How does a small helical protein hold on to a surface made mostly of loops? The site in question mixes aromatic rings, acidic side chains and exposed backbone, so a binder has to cover greasy patches while giving polar groups partners as good as the water they lose.

Our target is the protein N-lysine methyltransferase METTL21A from Pentapetalae: MKFTDSPVIELPVNDAVLSLQQDNGSMHVGTSVWPCSLVLVKFTERWASPSDNNPYASVLDFGGKRAVELGTGCGVAGMGLFLLGLTDLVLTDIAPVMPALKRNLKVNKPILRKTLKHSILYWNNAQQIAALNPPFDFVVATDVVYIRESVPSLVSAMETLVSDNGVVLLGYQLRAPEAHELFWELCDKAFHIEKVPHEHLHPDYAYEETDVFLLRKKNEKQ

We start from this 63-residue minibinder: MSKYVEKLFKKYKNSKDEKLRELVLKFSFRYEWLKKFNGPDSKAVKRVLKRFLKQLKKYLEKN

A model of the two together, with the target as the first chain:
């Protein structure tokens, strides 16, 4: 069983195993592990090898690239992608999530071999966004769309943070219809949207409810 | 118990109180995933529902 209420969930990433600590009793969404982050990590792992039969070889080229994660939560996607070669990465979330994130970074430090960079980021805080020194080659976000009121700031942050030639790596689940509708309305204006076919997801982490999207900025937007 | 809690999820999921809405959203999302992977009568589902009721009562009494 890959999704449980156990205080610890294990996620294999290549030859390593992440130990994912969750606080299921907290009021905060970000203190639990959610399928979207697992799905994105395993999708990336599946397509990590450079091969003539790899349609994602160029987009998942992590070497020498800068990345930021929005809404990192327990740090699952960030730690997984770091193990897959995205090593210049900063993990971000709001202040109440930081204890859960730091716990997970500490527990997994023997595997990661360092404490991953992390920073508090509220998506409507322009000073915090500027302090990250955008742009980034990758913006990573998993399961960040569930409150309509945060959606305009989220899309604006994604657009500001990702470079003109960069990619937003998005793990997505429909959580709240009003947030869902607004998010895609705004994304359609700002981005070219590519949905990863479900058959390209890792077969052990391909849930009906979850998708991976690749977003790239439109260069001519007004 | 599950019907009762499902009615509470529906009642509060659109609350103007952002903290109450986040509480309800977290536990309703956990409930649906745990039900899928563990079954509707599992210990995991019973625990998430019980935990939600405890947290909801605590929040409503405080606010």
């Amino acid at each position: 069983m890959k999704f449980t209420d156990s205080p610890v969930i294990e996620l294999p990433v290549n030859d390593a195993v992440l130990s994912l600590q969750q606080d299921n009793g907290s009021m905060h969404v970000g203190t639990s592990v959610w399928p979207c982050s697992l799905v994105l990590v395993k999708f990336t792992e599946r397509w990590a090898s450079p091969s003539d039969n790899n349609p994602y070889a160029s987009v998942l080229d992590f070497g020498g690239k800068r990345a930021v994660e929005l809404g990192t939560g327990c740090g699952v996607a960030g730690m997984g992608l770091f193990l897959l070669g995205l090593t210049d990465l900063v993990l971000t979330d709001i202040a109440p999530v930081m204890p859960a994130l730091k716990r997970n970074l500490k527990v997994n430090k023997p595997i990661l071999r360092k404490t991953l960079k992390h920073s508090i980021l509220y998506w409507n805080n322009a000073q915090q966004i500027a302090a990250l020194n955008p742009p980034f080659d990758f913006v990573v976000a998993t399961d960040v769309v569930y409150i309509r009121e945060s959606v305009p700031s989220l899309v604006s942050a994604m657009e500001t943070l990702v470079s003109d030639n960069g990619v937003v790596l998005l793990g997505y689940q429909l959580r709240a219809p009003e947030a869902h509708e607004l998010f895609w309305e705004l994304c359609d204006k700002a981005f070219h949207i590519e949905k990863v076919p479900h058959e390209h997801l890792h077969p052990d982490y391909a849930y009906e409810e979850t998708d991976v999207f690749l977003l790239r900025k439109k260069n001519e937007k007004q | 118990m599950s019907k009762y809690v499902e009615k509470l999820f529906k009642k509060y999921k659109n609350s103007k109180d952002e903290k109450l809405r986040e509480l309800v959203l977290k536990f309703s999302f956990r409930y649906e995933w745990l039900k899928k992977f563990n079954g509707p009568d599992s210990k995991a589902v019973k625990r998430v529902l019980k935990r939600f009721l405890k947290q909801l009562k605590k929040y409503l009494e405080k606010n």

Its second helix makes most of the contacts, with help from the third. Every structure and outcome here is computed, and nothing has been measured at the bench. Each round makes one substitution in the best design so far, the incumbent.

## Round 1: Phe29Ile

When introduced into this binder, Phe29Ile is predicted to impair binding severely. The original ring, on the second helix, lies against the target's Trp34, Tyr146 and Arg175. With isoleucine, no reliable bound arrangement emerges. A short, branched side chain presumably cannot replace a flat face among aromatic and guanidinium groups.

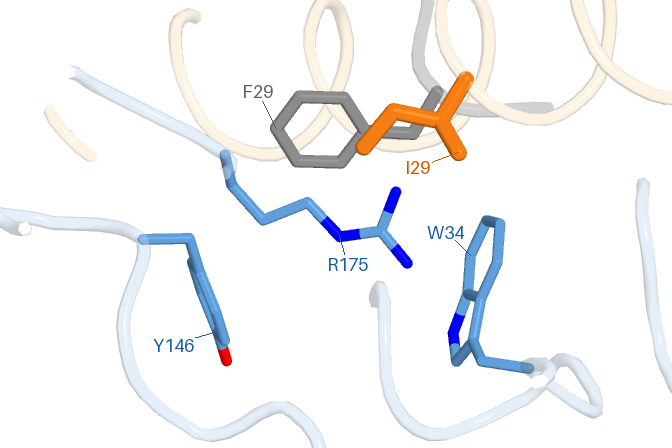
Phe29Ile beside the target's Trp34, Tyr146 and Arg175, with the old side chain in gray, the new one in orange and target residues in blue. Each close-up shows one of several predicted models, with close polar atoms joined by dashes; only those that persist from model to model count as bonds in the text.

## Round 2: Glu22Phe

Next comes the binder carrying Glu22Phe, which underperforms the incumbent in predicted binding. Glutamate touches the target's Val29 and hydrogen-bonds to its backbone. Phenylalanine cannot make that bond and settles against the target's Tyr146 and Ile147, while the binder's Phe29 loses touch with Tyr146. The new greasy contact seems a poor trade.

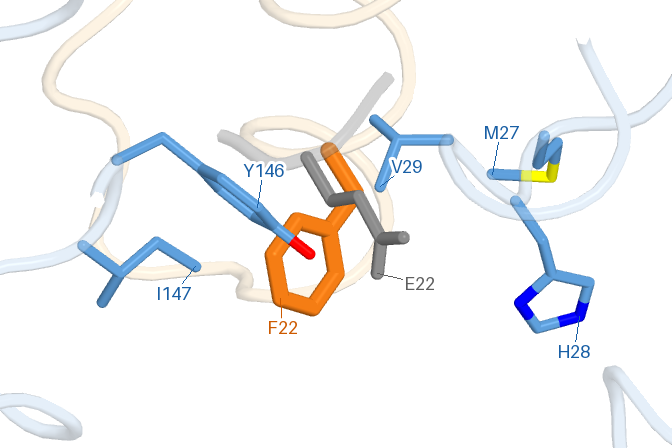
Glu22Phe with the target's His28, Val29, Tyr146 and Ile147.

## Round 3: Phe27Ala

What Phe27Ala does, basically, is give predicted binding a large boost. This second-helix phenylalanine only grazes the target's Asn24, Gly25 and Ser26, and alanine makes no lasting contact. Elsewhere, the binder's Arg21 picks up the target's Ile147, while its Lys26 and Arg30 shed some packing. The contacts hardly explain so large a gain, though removing bulk may let the helix sit more comfortably beside that loop. This design becomes the incumbent.

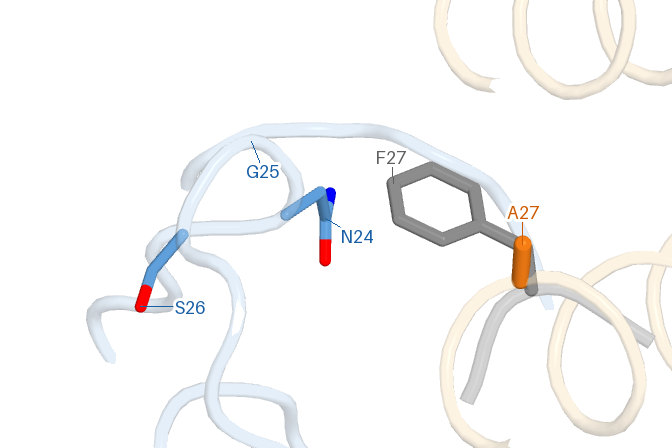
Phe27Ala next to the target's Asn24, Gly25 and Ser26.

## Round 4: Asn38Pro

Placed in our new incumbent, Asn38Pro sharply weakens modelled binding. Asparagine, late in the second helix, hydrogen-bonds to the backbone of the target's Phe3, whereas proline just brushes the target's Asp5. The binder shifts, and its Glu22 and Arg30 lose contacts. Proline has no hydrogen-bond donor and restricts the backbone, and either property could be responsible.

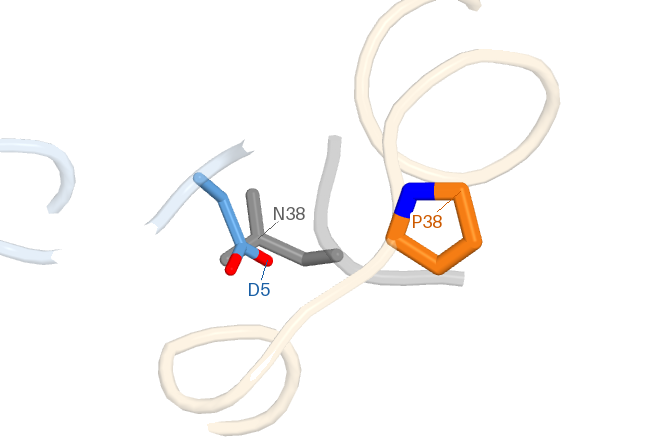
Asn38Pro near the target's Asp5, with the old binder laid onto the new pose.

## Round 5: Leu34Arg

Now take the binder carrying Leu34Arg, which is expected to bind less well than the incumbent. Leucine rests on the target's Phe3, Thr4 and Asp5. Arginine keeps only Asp5, forming a salt bridge with it, while the binder's Arg21 loses its bridge to the target's Glu149. The new charge pair apparently does not repay the lost nonpolar packing.

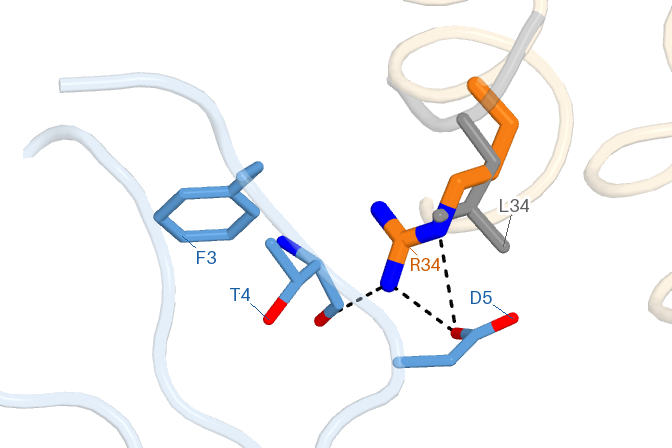
Leu34Arg with the target's Phe3, Thr4 and Asp5.

## Round 6: Phe29Met

The effect of Phe29Met is to reduce predicted binding. Methionine still reaches the target's Trp34 and Arg175 but misses Tyr146, and the binder's Arg21 lets go of the target's Ile147 and Glu149. It fares less badly than isoleucine, perhaps because a flexible chain can partly imitate the ring.

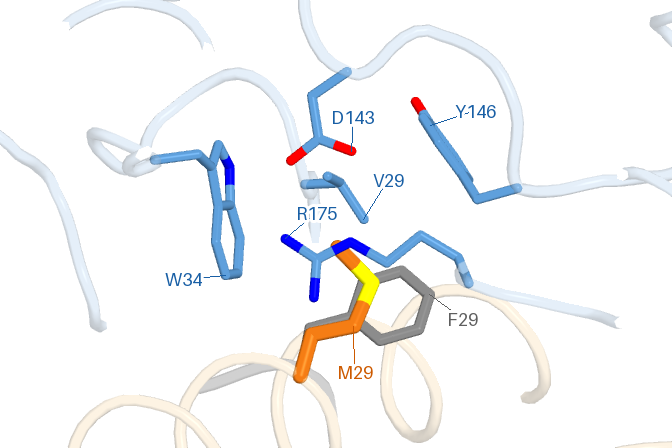
Phe29Met among the target's Trp34, Tyr146 and Arg175.

## Round 7: Leu25Ala

Introduced into the incumbent, Leu25Ala is computed to damage binding badly. Leucine, one helical turn before the binder's Phe29, covers the target's Tyr146 and Ile147. With alanine there is no dependable placement of the binder. A methyl group is probably too small to cover this hydrophobic patch.

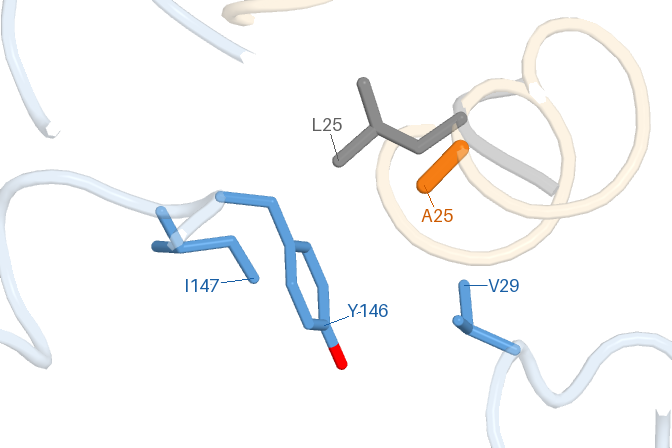
Leu25Ala near the target's Val29, Tyr146 and Ile147, with the variant laid onto the earlier design's pose.

## Round 8: Leu34His

Here we have the binder carrying Leu34His, which falls far below the incumbent in predicted binding. Where leucine fits against the target's Phe3, Thr4 and Asp5, histidine gives no trustworthy complex to inspect. Together with the arginine result, this suggests that the position prefers a nonpolar side chain.

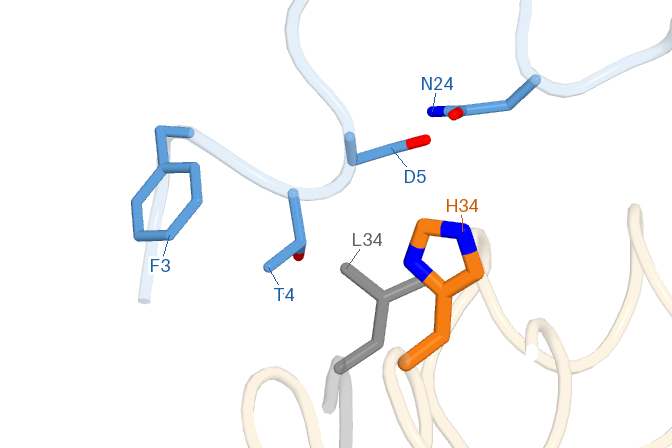
Leu34His beside the target's Phe3, Thr4, Asp5 and Asn24.

## Round 9: Arg30Asn

What Arg30Asn does is lower the expected binding. Arginine, in the middle of the second helix, hydrogen-bonds to the target's Asn24 and lies against both that residue and Trp34. Asparagine retains only the Trp34 contact. It is polar too, but probably too short to span the gap.

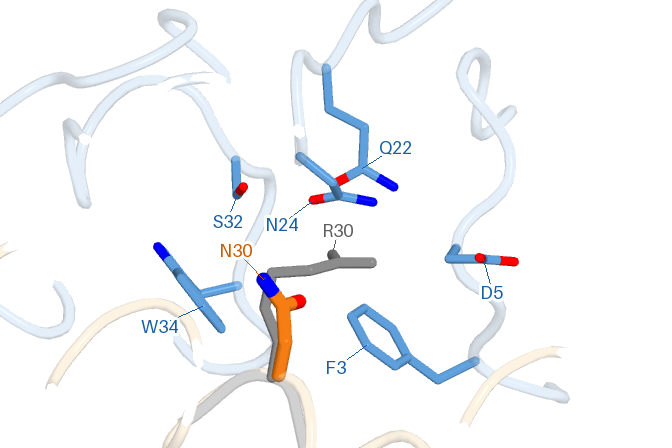
Arg30Asn with the target's Asn24 and Trp34 among the surrounding residues.

## Round 10: Trp33Val

When introduced into this binder, Trp33Val improves predicted binding. Tryptophan spreads across the target's Phe3, Trp34, Pro35, Gln173, Tyr207, Glu209 and Thr210, hydrogen-bonding to Gln173. Valine keeps just Phe3, Trp34 and Pro35. Meanwhile the binder's Arg30 gains a hydrogen bond to the target's Gln22 and regains packing with Phe3 and Ser32. The smaller side chain may let its neighbour seat better, so a long roster of contacts need not mean a good fit. We carry Val33 forward alongside Ala27.

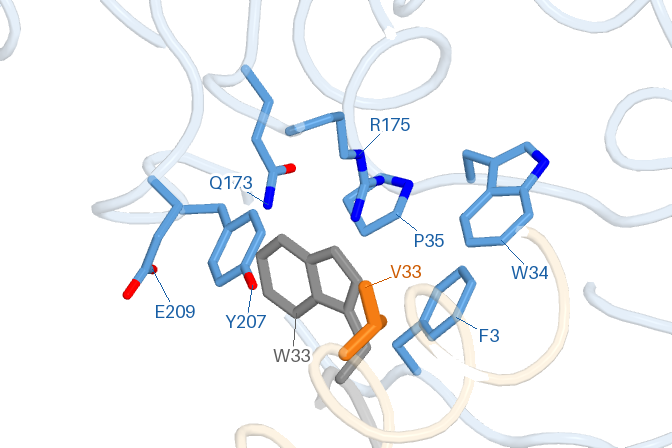
Trp33Val with the target's Phe3, Trp34, Pro35, Gln173, Tyr207 and Glu209.

## Round 11: Leu23Phe

Consider the binder carrying Leu23Phe, which trails the incumbent by a wide margin in modelled binding. Leucine touches the target's Met27, and phenylalanine adds Ser26. But next door, the binder's Glu22 loses the target's His28 and its bond to the Val29 backbone, turning to Tyr146 instead. The larger ring seems to disturb how the helix meets this loop.

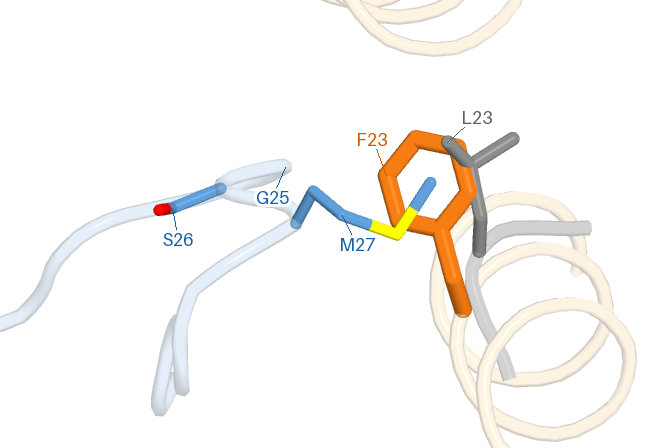
Leu23Phe against the target's Gly25, Ser26 and Met27.

## Round 12: Glu22Gln

Glu22Gln basically leaves predicted binding as it was. Like glutamate, glutamine touches the target's His28 and hydrogen-bonds to the Val29 backbone, and it adds a bond to His28 while giving up packing on Val29. Set beside phenylalanine, this suggests that hydrogen bonding matters here more than charge. The incumbent stays.

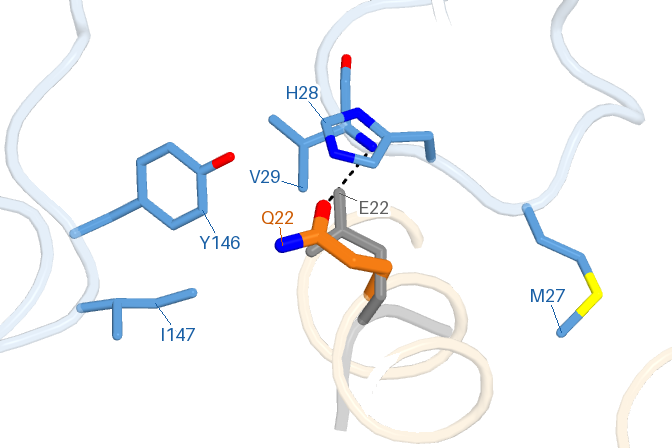
Glu22Gln with the target's Met27, His28 and Val29.

## Round 13: Lys19Leu

Put into the incumbent, Lys19Leu has no appreciable effect on computed binding. Lysine, early in the second helix, scarcely reaches the target's Met27. Leucine does pack there, but the binder's Arg30 loses some contacts, and no net advantage appears.

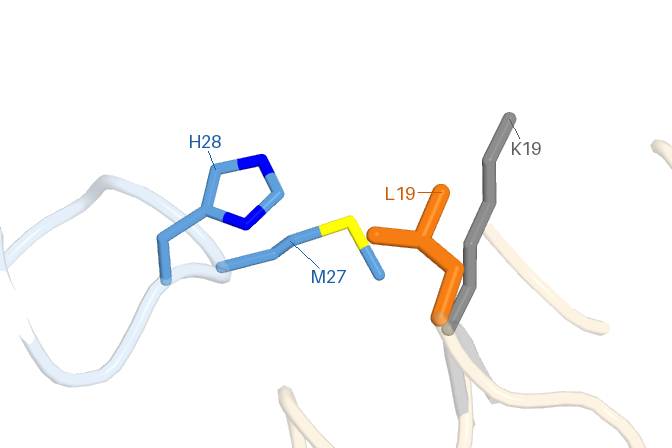
Lys19Leu near the target's Met27 and His28.

## Round 14: Lys19Glu

Now we have the binder carrying Lys19Glu, which roughly matches the incumbent in predicted binding. Both side chains only skim the target's Met27. Reversing the charge seems unimportant at this rim of the interface.

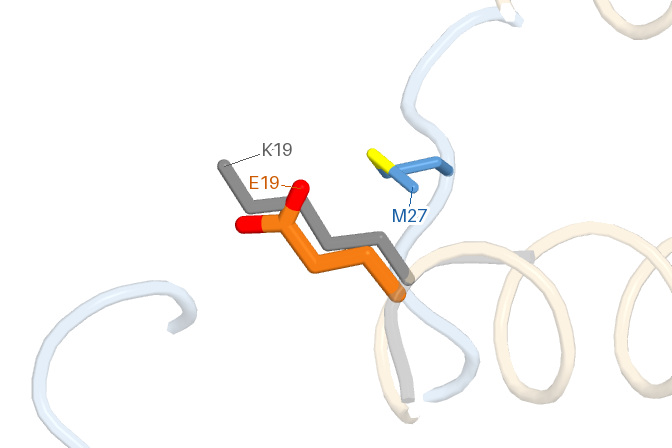
Lys19Glu beside the target's Met27.

## Round 15: Tyr59Ala

What Tyr59Ala does is leave expected binding about the same. Tyrosine, on the third helix, leans on the target's Met27, and alanine gives that up. The contact looks dispensable, perhaps because the binder's Leu23 also covers this methionine. The incumbent keeps its tyrosine.

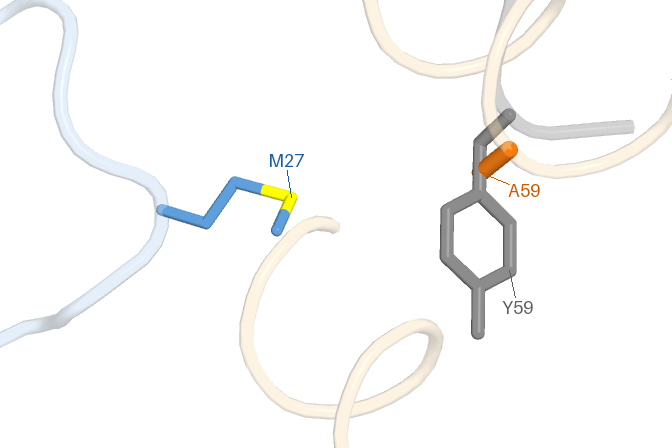
Tyr59Ala with the target's Met27.

## Round 16: Lys19Thr

When introduced into this binder, Lys19Thr makes little difference to modelled binding. Threonine, like lysine, has only glancing contact with the target's Met27. The position thus appears to tolerate positive, negative, greasy and small polar side chains, and lysine remains.

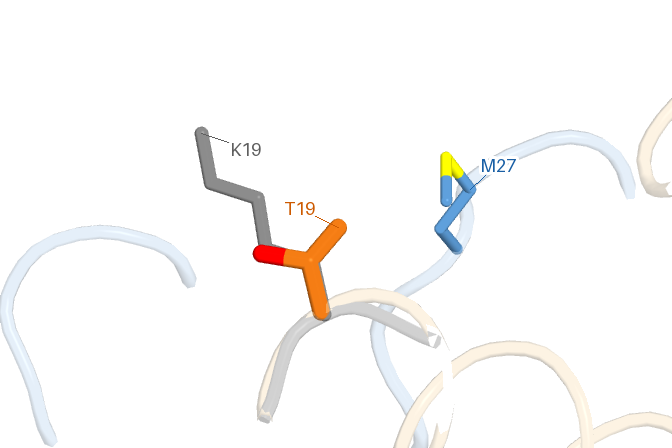
Lys19Thr next to the target's Met27.

## Round 17: Phe29Asp

Here is the binder carrying Phe29Asp, which is predicted to bind far less well than the incumbent. Aspartate touches the target's Trp34 and forms a salt bridge with Arg175, but loses the ring's contact with Tyr146. The binder's Arg21 also parts from the target's Ile147 and Glu149. Desolvating a charge here is probably costly, and as with isoleucine and methionine, the aromatic face is gone.

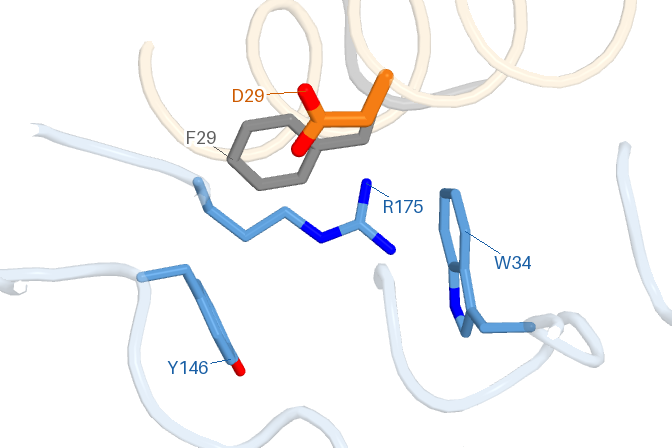
Phe29Asp among the target's Trp34, Tyr146 and Arg175.

## Round 18: Arg30Met

What Arg30Met does, basically, is reduce predicted binding. In the incumbent, arginine lies against the target's Phe3, Ser32 and Trp34, and hydrogen-bonds to Gln22, Asn24 and the Val33 backbone. With methionine the binder docks differently, leaving this residue in faint contact with the target's Tyr146 and Ile147. Asparagine lacks the reach and methionine the donors, so the site seems to need both.

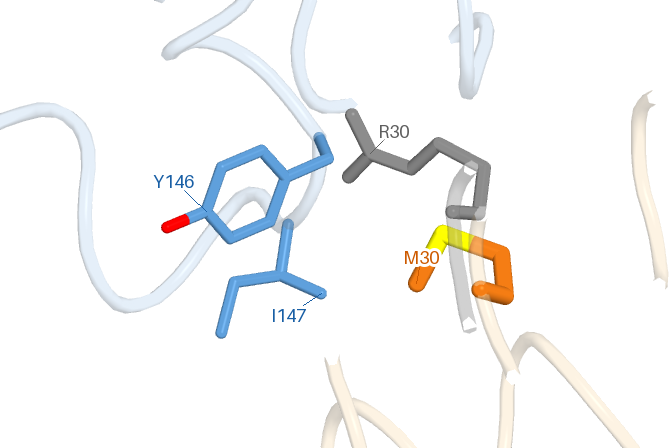
Arg30Met near the target's Tyr146 and Ile147, with the old binder laid onto the new pose.

## What this target wants

The best design carries Phe27Ala and Trp33Val, and is predicted to bind far better than the starting one, with a confidently modelled interface: MSKYVEKLFKKYKNSKDEKLRELVLKASFRYEVLKKFNGPDSKAVKRVLKRFLKQLKKYLEKN

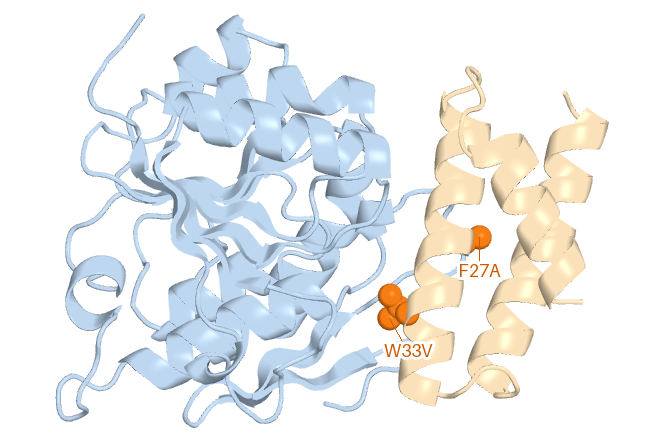
The final complex, with the target in pale blue, the binder in pale orange and the side chains that differ from the start as orange spheres.

The predictions favor a nonpolar stripe along the binder's second helix. That means an aromatic ring at 29 against the target's Trp34, Tyr146 and Arg175, and leucines at 25 for Ile147, at 34 for Phe3 through Asp5, and at 23 for Met27. At 27 and 33, they prefer compact alanine and valine to the original large rings.

Around that stripe, they favor hydrogen bonds to the target's loops, from arginine at 30, glutamate or glutamine at 22, and asparagine at 38. The binder's Lys26 also bonds extensively to the target between Asp23 and Ser32, and its Arg21, Lys36 and Arg47 pair with acidic residues, though no substitution tests these four. Position 19 looks permissive, and Tyr59 can be spared.

What the predictions discourage is shrinking Leu25, putting a ring at 22 or 23, placing proline at 38, or trading the packing at 29 or 34 for a salt bridge.